Design review: a nanobody on the sheet-and-helix face of a ubiquitin-like domain

The landmark of this site is a tryptophan on the target, a broad aromatic surface beside a strand lined with valines. A positively charged arginine and a tyrosine mark the other end of the site. The target is a ubiquitin-like domain-containing protein from Actinomycetes, and the sequence shown may be only one domain of it. The binder is a nanobody of 124 residues. Both chains are numbered sequentially as shown, not by an antibody scheme.

Target sequence: MRVYLFGCASDDFLARVVVTPSERTVAQLAQQLVAWGLAPERGGSLSVRNEAGDLLDLDSTVSAAGLSNGDVFTVERG

Starting binder sequence: QVQLQQSGGGLVQAGGSLRLSCAASGRTSSIYDAGWFRQAPGKEREFVGGIDLYDGTTTYADSVRGRFTISRDDAKATVYLQMNSLKPEDTAVYYCATALYDGDDYSGVSPLIWGQGTQVTVSS

Predicted structure:
């Protein structure tokens, strides 16, 4: 199953709507935004937060992390 | 390259129906997913529904489930949103969007390509 998410970088760049299989991990989602240049590409660790600001487990799937259609996530560098 | 041209929409009374169209041109064979979104004045854009163009699986936001139906005509490279039992709360600009394959390394995470938007106004 695919879900549609609003993805943001920690910078003030604009959010993008992306579609992803719900079985992808939070890490894979974040890495794809970095690969597209939508998030900072650096040597530091990546982190992902939901709209409430909770830190998501990078090893969880999108579905296990509670990300559903229309939800927001933010990719940050530590 | 893919371009999306939207059509349909307009003014309709509550309880009425409309069908929106989203016609793709260009490299349409690379399209694998399509979605519908809407944005009411003063609100953020919200997900309405989506269709997997490989297997036809549809999903819908709770607010429209049972009233809206996504379909397609592959020969015309067109996706439709059939909106029934319309409510004033459905008033918004509706956007279609598509996901494209990005070559041989399909990652499964894709940005969307957007149509220009179509106004739907539901009067009470």
């Amino acid at each position: 199953m695919r879900v549609y998410l609003f993805g943001c970088a920690s910078d003030d760049f604009l959010a993008r709507v992306v579609v992803t299989p719900s079985e992808r991990t939070v890490a894979q989602l974040a890495q794809q935004l970095v690969a597209w240049g939508l998030a900072p590409e650096r040597g530091g660790s990546l982190s992902v937060r939901n709209e409430a600001g909770d830190l998501l487990d990078l090893d969880s799937t999108v579905s296990a992390a509670g990300l559903s259609n229309g939800d927001v996530f933010t990719v940050e560098r530590g | 390259q893919v371009q999306l041209q939207q059509s349909g929409g307009g003014l309709v009374q509550a309880g009425g129906s409309l069908r929106l169209s989203c016609a793709a041109s260009g490299r349409t064979s690379s399209i694998y997913d399509a979605g519908w979104f809407r944005q009411a004045p003063g609100k953020e854009r919200e997900f309405v529904g989506g269709i997997d163009l490989y297997d036809g699986t549809t999903t819908y936001a709770d607010s429209v489930r049972g009233r809206f139906t996504i379909s397609r005509d592959d020969a015309k490279a067109t996706v439709y949103l059939q909106m029934n039992s319309l409510k004033p709360e459905d008033t918004a600009v509706y956007y279609c969007a598509t996901a494209l394959y990005d070559g041989d390394d399909y990652s499964g995470v894709s940005p969307l390509i957007w149509g220009q938007g179509t106004q739907v106004t539901v009067s009470s």

Nothing here was measured: the structures and the effects on binding are all computational predictions.

The tryptophan is the target's Trp36. In the starting model, Val109 and Pro111 of the binder's CDR3 rest against it, and Val109 also reaches the target's Val18, Thr20, Leu29 and Gln32. At the other end, the binder's Asp33 (CDR1) and Asp52 (CDR2) form salt bridges with the target's Arg2. Between them, the binder's Phe37, Phe47 and Leu112 cover the target's Tyr4, with Phe37 and Leu112 also on Val17. Each step below changes the incumbent, the best design so far.

Step 1. The change is glycine 35 to arginine, in CDR1 of the binder. Glycine 35 has no side chain and makes only slight contact with the target's Tyr4. The change is predicted to weaken affinity for the target, so the starting design stays the incumbent. The model no longer settles on a trustworthy placement, so no new contacts can be read. A likely reason is that a long, charged side chain is forced into a spot that had held almost nothing, with the target's own positive Arg2 nearby.

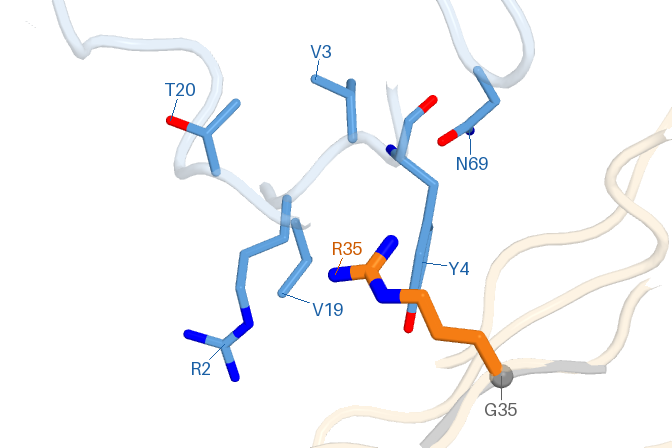
Glycine 35 to arginine, laid onto the earlier design's pose, with the old side chain gray, the new one orange and target residues including Arg2, Tyr4 and Asn69 blue. Throughout, dashed lines are the polar contacts of just the one model drawn; some don't hold up in repeat predictions, and the text doesn't count them.

Step 2. The binder is changed by glycine 108 to glutamine, in CDR3. Glycine 108 lies close to the target's Val19, Thr20, Pro21 and Arg24 but makes only light contact with them. What follows for binding is a predicted impairment, and the incumbent is unchanged. The interface is again too uncertain to interpret. Bulk is the probable problem, since glutamine adds a sizeable side chain where the loop runs close to the target.

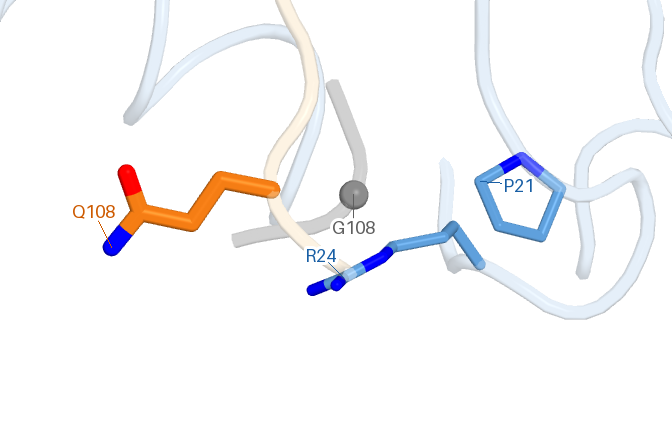
Glycine 108 to glutamine, with the target's Pro21 and Arg24.

Step 3. The change is valine 109 to isoleucine, in CDR3. Valine 109 sits against the target's Val18, Thr20, Leu29, Gln32 and Trp36. The isoleucine variant is predicted to be a stronger binder than the running best, and it becomes the incumbent. Isoleucine 109 keeps the contacts with Val18, Thr20, Leu29 and Gln32, adds Arg24 and Gln28, and gives up Trp36. The extra carbon probably fills this mostly greasy pocket more fully.

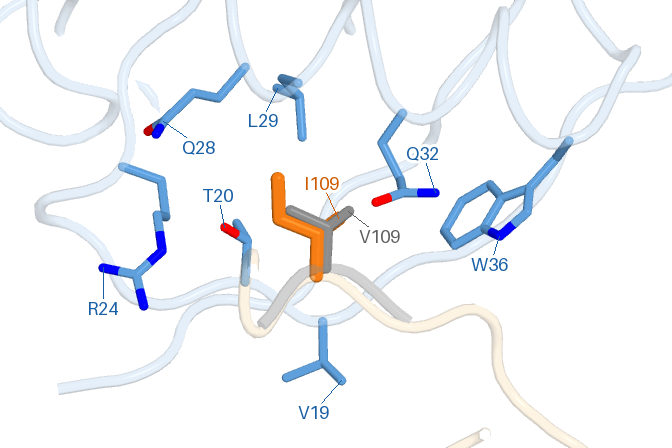
Valine 109 to isoleucine, with target residues including Arg24, Gln28, Leu29 and Trp36.

Step 4. The change is isoleucine 51 to arginine, in CDR2. Isoleucine 51 only grazes the target's Tyr4. The interaction between the target and the arginine variant suffers badly in the prediction, and the incumbent stays. No dependable interface remains to describe. Arginine replaces a compact greasy side chain with a long positive one, and a second positive charge near the target's Arg2 is probably unwelcome.

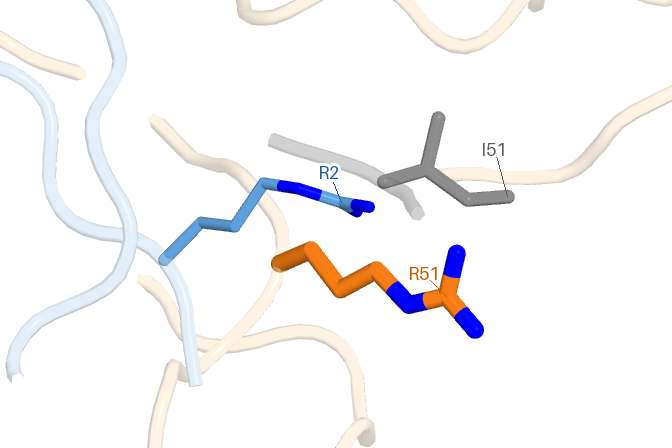
Isoleucine 51 to arginine, laid onto the earlier design's pose, with the target's Arg2.

Step 5. The change is leucine 100 to glutamate, in CDR3. Leucine 100 has no lasting contact with the target. The change is predicted to leave affinity about as it is, and the incumbent is kept. Glutamate 100 finds no lasting contact either, which fits the flat result: the position appears to lie outside the working interface.

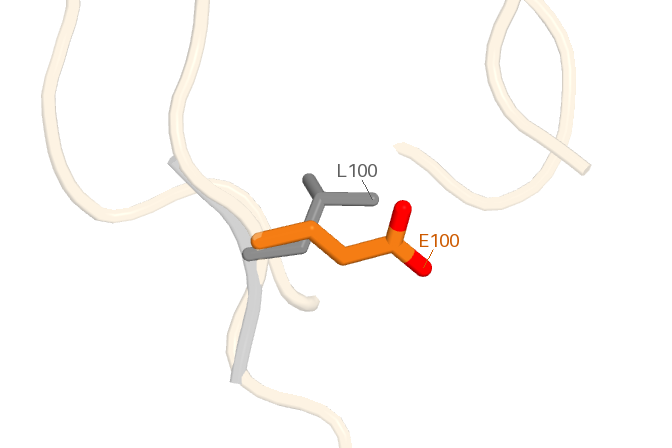
Leucine 100 to glutamate, with no target residue close enough to be drawn.

Step 6. The binder is changed at three places together: glycine 50 to arginine in CDR2, and serine 110 to histidine and proline 111 to leucine in CDR3. Glycine 50 has only a faint contact with the target's Tyr4, serine 110 pairs backbone to backbone with Val19, and proline 111 lies against Arg16 and Trp36. What follows for binding is a predicted enhancement, and all three changes are carried forward. Arginine 50 now lies over Tyr4, though close to the like-charged Arg2. Histidine 110 keeps the backbone pairing, and leucine 111 keeps its two neighbors and adds the target's Leu38. The binder's Asp33 also gains contact with Tyr4, while its Ile109 loses Val18. The added greasy contact at 111 is a plausible contributor, but the three effects cannot be separated here.

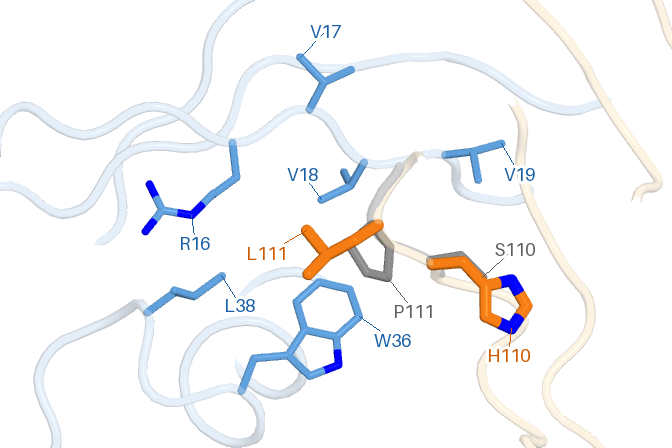
Serine 110 to histidine and proline 111 to leucine, with target residues including Val19, Trp36 and Leu38.

Step 7. Two neighboring CDR3 residues change together: serine 107 to histidine and glycine 108 to serine. Serine 107 hydrogen-bonds through its backbone to the target's Arg24 and also bonds to Gln32, while glycine 108 lightly touches Val19, Thr20, Pro21 and Arg24. The double variant is predicted to be a far weaker binder than the running best, and the incumbent stands. The model gives no reliable interface. Both new side chains are larger than the old ones, so crowding is a fair guess, but the blame cannot be divided between them.

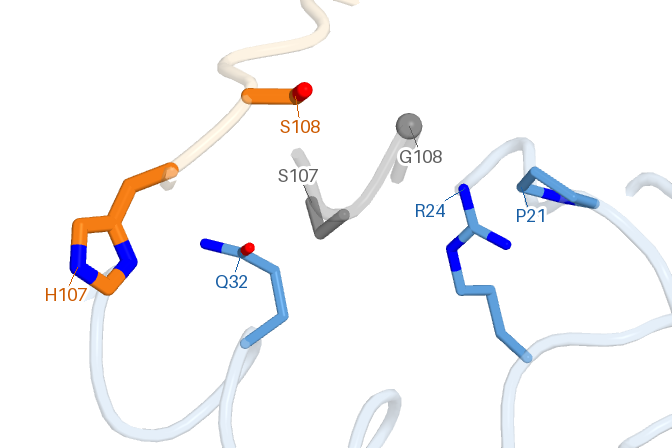
Serine 107 to histidine and glycine 108 to serine, laid onto the earlier design's pose, with the target's Pro21, Arg24 and Gln32.

Step 8. The change is histidine 110 to serine, in CDR3, which tests one part of the earlier triple change. Histidine 110 pairs with the target's Val19 through its backbone. The interaction between the target and the serine variant suffers in the prediction, so histidine stays. Serine 110 keeps that same pairing, but elsewhere the binder's Phe47 loses the target's Gly70, and its Leu112 loses a backbone bond with Val17. Histidine therefore helps in this context, though its own contacts don't show how.

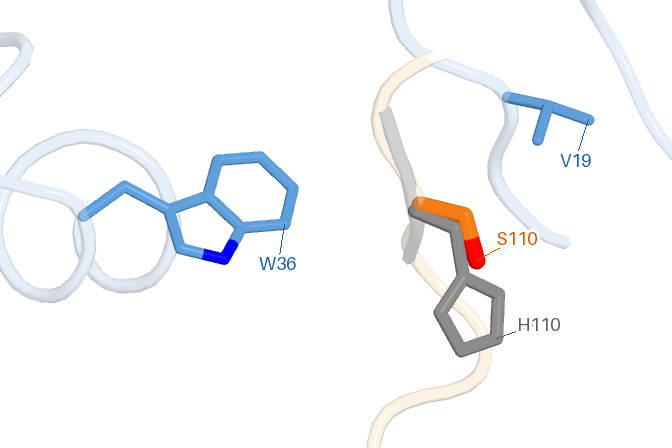
Histidine 110 to serine, with the target's Val19 and Trp36.

Step 9. The change is isoleucine 109 to valine, in CDR3. Isoleucine 109 now rests on the target's Thr20, Arg24, Leu29 and Gln32. The change is predicted to weaken affinity greatly, and isoleucine is retained. Valine 109 regains Val18 and Trp36 but loses Arg24, and the binder's Leu112 again loses its backbone bond with Val17. The smaller side chain probably fills the pocket less well, and touching the tryptophan does not make up for that.

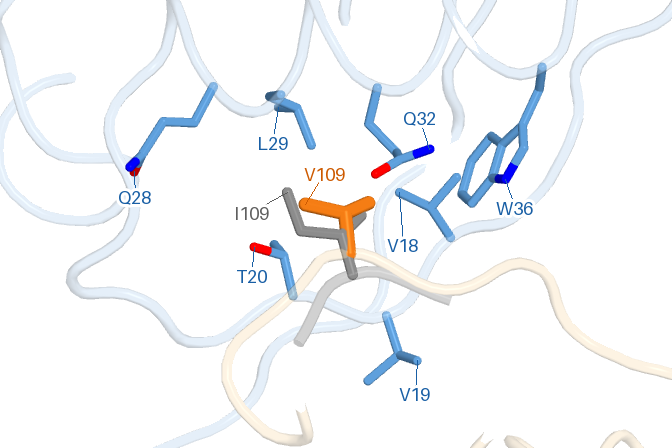
Isoleucine 109 to valine, with target residues including Val18, Thr20, Leu29 and Trp36.

Step 10. The binder is changed by aspartate 33 to glutamate, in CDR1. Aspartate 33 forms a salt bridge with the target's Arg2, and it hydrogen-bonds to Tyr4 and lies against it. What follows for binding is no clear net effect in the prediction, and aspartate stays. Glutamate 33 keeps all of these contacts and adds some packing against Arg2. The shared negative charge likely matters more here than the length of the side chain.

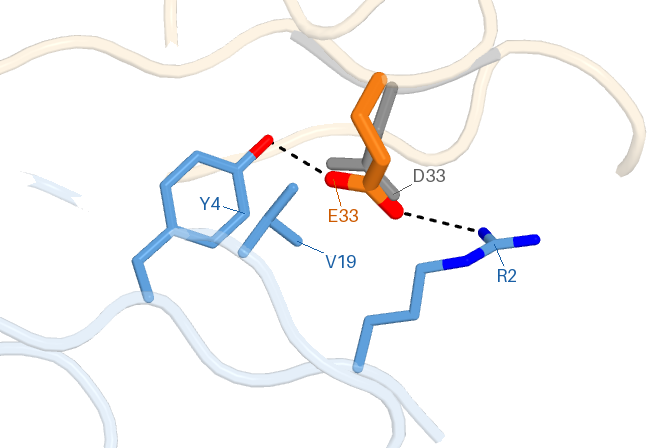
Aspartate 33 to glutamate, with the target's Arg2, Tyr4 and Val19.

Step 11. The change is tyrosine 106 to aspartate, in CDR3. Tyrosine 106 has only a marginal contact with the target's Arg24. The aspartate variant is predicted to be a stronger binder than the running best, and it becomes the incumbent. Aspartate 106 itself holds no lasting contact. Elsewhere, the binder's Arg50 gains contact with the target's Arg2 and its Ile109 gains Gln28, while Phe47 loses Gly70. A negative charge in the neighborhood of Arg24 may help from a distance, but the contacts do not establish it.

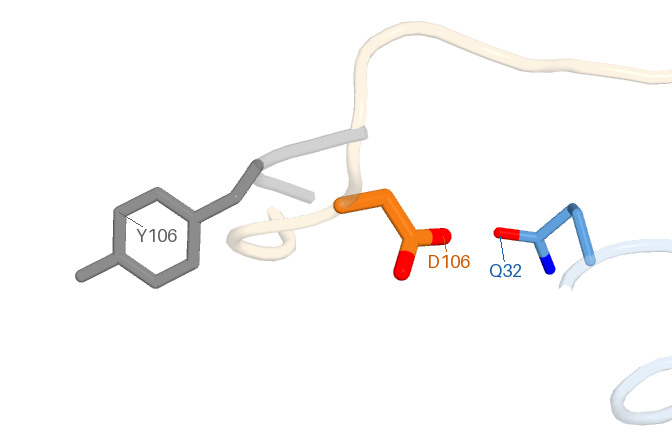
Tyrosine 106 to aspartate, with the target's Gln32.

Step 12. The change is isoleucine 109 to asparagine, in CDR3. Isoleucine 109 touches the target's Thr20, Arg24, Gln28, Leu29 and Gln32. The interaction between the target and the asparagine variant suffers severely in the prediction, and isoleucine remains. The interface can no longer be modelled with confidence. Asparagine is polar, and it probably pays a price for being buried where a greasy side chain had been.

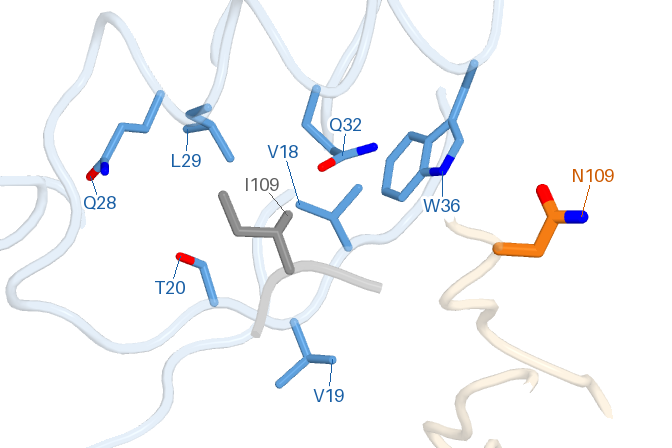
Isoleucine 109 to asparagine, laid onto the earlier design's pose, with target residues including Thr20, Gln28, Leu29 and Gln32.

Step 13. The change is leucine 111 to phenylalanine, in CDR3. Leucine 111 sits among the target's Arg16, Trp36 and Leu38. The change is predicted to weaken affinity greatly, and leucine is kept. No trustworthy set of contacts replaces the old one. The bulkier, stiffer ring may simply not fit the space leucine occupies.

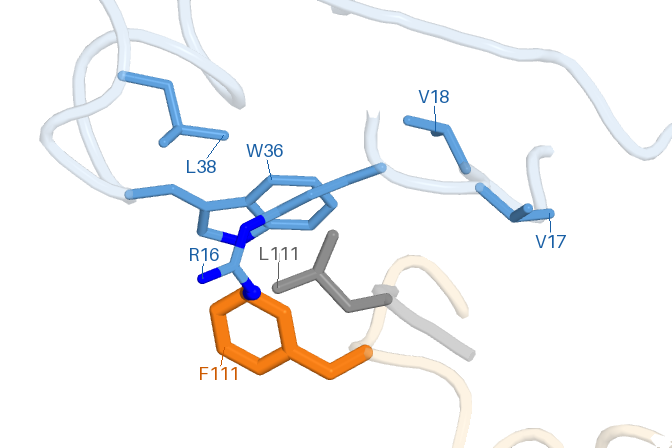
Leucine 111 to phenylalanine, with target residues including Arg16, Trp36 and Leu38.

Step 14. The binder is changed by leucine 111 to proline, in CDR3, restoring the starting residue at this one position. Leucine 111 touches the target's Arg16, Trp36 and Leu38. What follows for binding is a predicted impairment, and leucine stays. Proline 111 holds on to Arg16 and Trp36 but loses Leu38. That lost greasy contact is the likely cost, and the result supports leucine on its own merits.

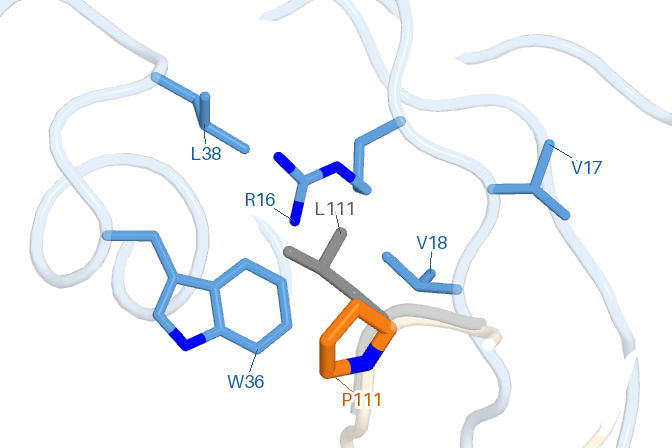
Leucine 111 to proline, with target residues including Arg16, Trp36 and Leu38.

Step 15. Two changes come together: tyrosine 54 to glutamate in CDR2 and serine 107 to asparagine in CDR3. Tyrosine 54 has no lasting contact with the target, while serine 107 bonds through its backbone to Arg24. The double variant is predicted to be a stronger binder than the running best, and both changes are carried forward. Glutamate 54 forms a salt bridge with the target's Arg2. Asparagine 107 keeps the backbone bond to Arg24 and adds a hydrogen bond to Gln32. Both gains suit their neighbors, opposite charge in one case and polar pairing in the other, but their shares are unknown.

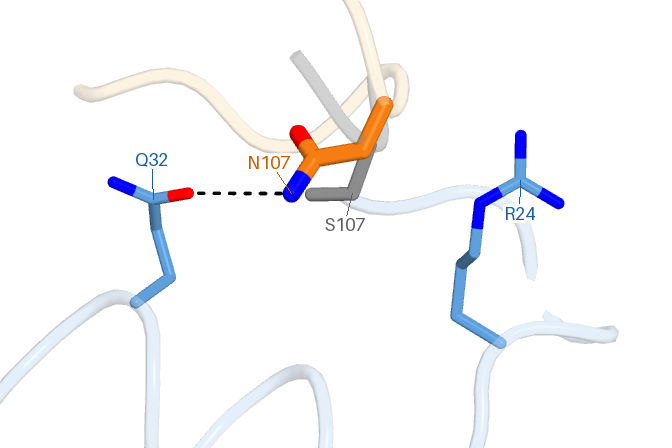
Serine 107 to asparagine, with the target's Arg24 and Gln32.

Step 16. The change is leucine 111 to tyrosine, in CDR3. Leucine 111 now lies against the target's Trp36 and Leu38. The interaction between the target and the tyrosine variant suffers in the prediction, and the incumbent holds. Tyrosine 111 keeps both contacts and adds Arg16 and Val18, so more contact does not mean stronger predicted binding. The larger ring may be a strain here, as with phenylalanine, though size alone does not explain why phenylalanine fares worse.

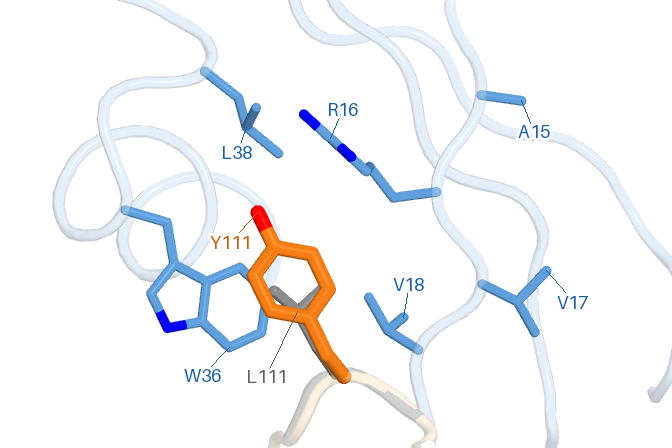
Leucine 111 to tyrosine, with target residues including Arg16, Val18, Trp36 and Leu38.

The best design overall is therefore the one from step 15. It carries arginine 50, glutamate 54, aspartate 106, asparagine 107, isoleucine 109, histidine 110 and leucine 111, and it is predicted to bind far more strongly than the starting design.

Final binder sequence: QVQLQQSGGGLVQAGGSLRLSCAASGRTSSIYDAGWFRQAPGKEREFVGRIDLEDGTTTYADSVRGRFTISRDDAKATVYLQMNSLKPEDTAVYYCATALYDGDDDNGIHLLIWGQGTQVTVSS

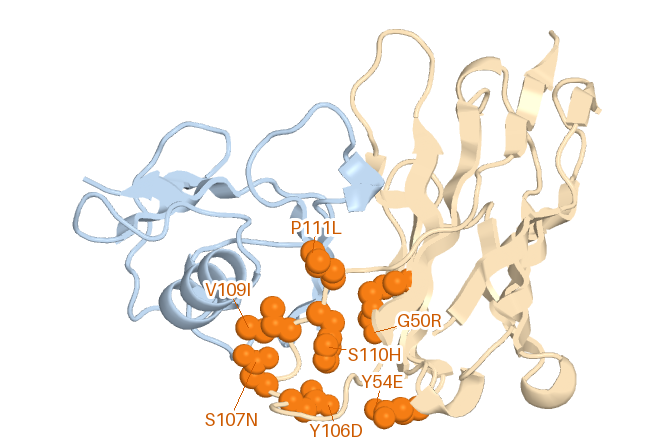
The whole final complex, with the target pale blue, the binder pale orange and the side chains that differ from the start shown as orange spheres.

What this target wants from a binder, as far as the predictions go, is a snug greasy CDR3 tip at one end and negative charge at the other. At binder position 109 they favor isoleucine, with valine and asparagine both far weaker. At 111, beside the target's Trp36 and Leu38, they favor leucine over proline, tyrosine and phenylalanine. Histidine is preferred to serine at 110, for reasons the contacts leave open.

Around the target's Arg2, the predictions favor acidic side chains. Aspartate and glutamate serve equally at 33, aspartate 52 holds its salt bridge throughout, and glutamate 54 adds another, though it was tested only alongside asparagine 107. Arginine 50 is tolerated near Arg2, but it arrived with other changes and its own value is unproven. The binder's Phe37, Phe47, Leu112 and Trp114 supply the greasy contact with the target's Tyr4, Val17 and their neighbors; none was varied, so keeping them is the cautious choice.

The predictions advise against arginine at 35 or 51 and glutamine at 108. Serine at 108 is also suspect, though it was tried only together with histidine 107.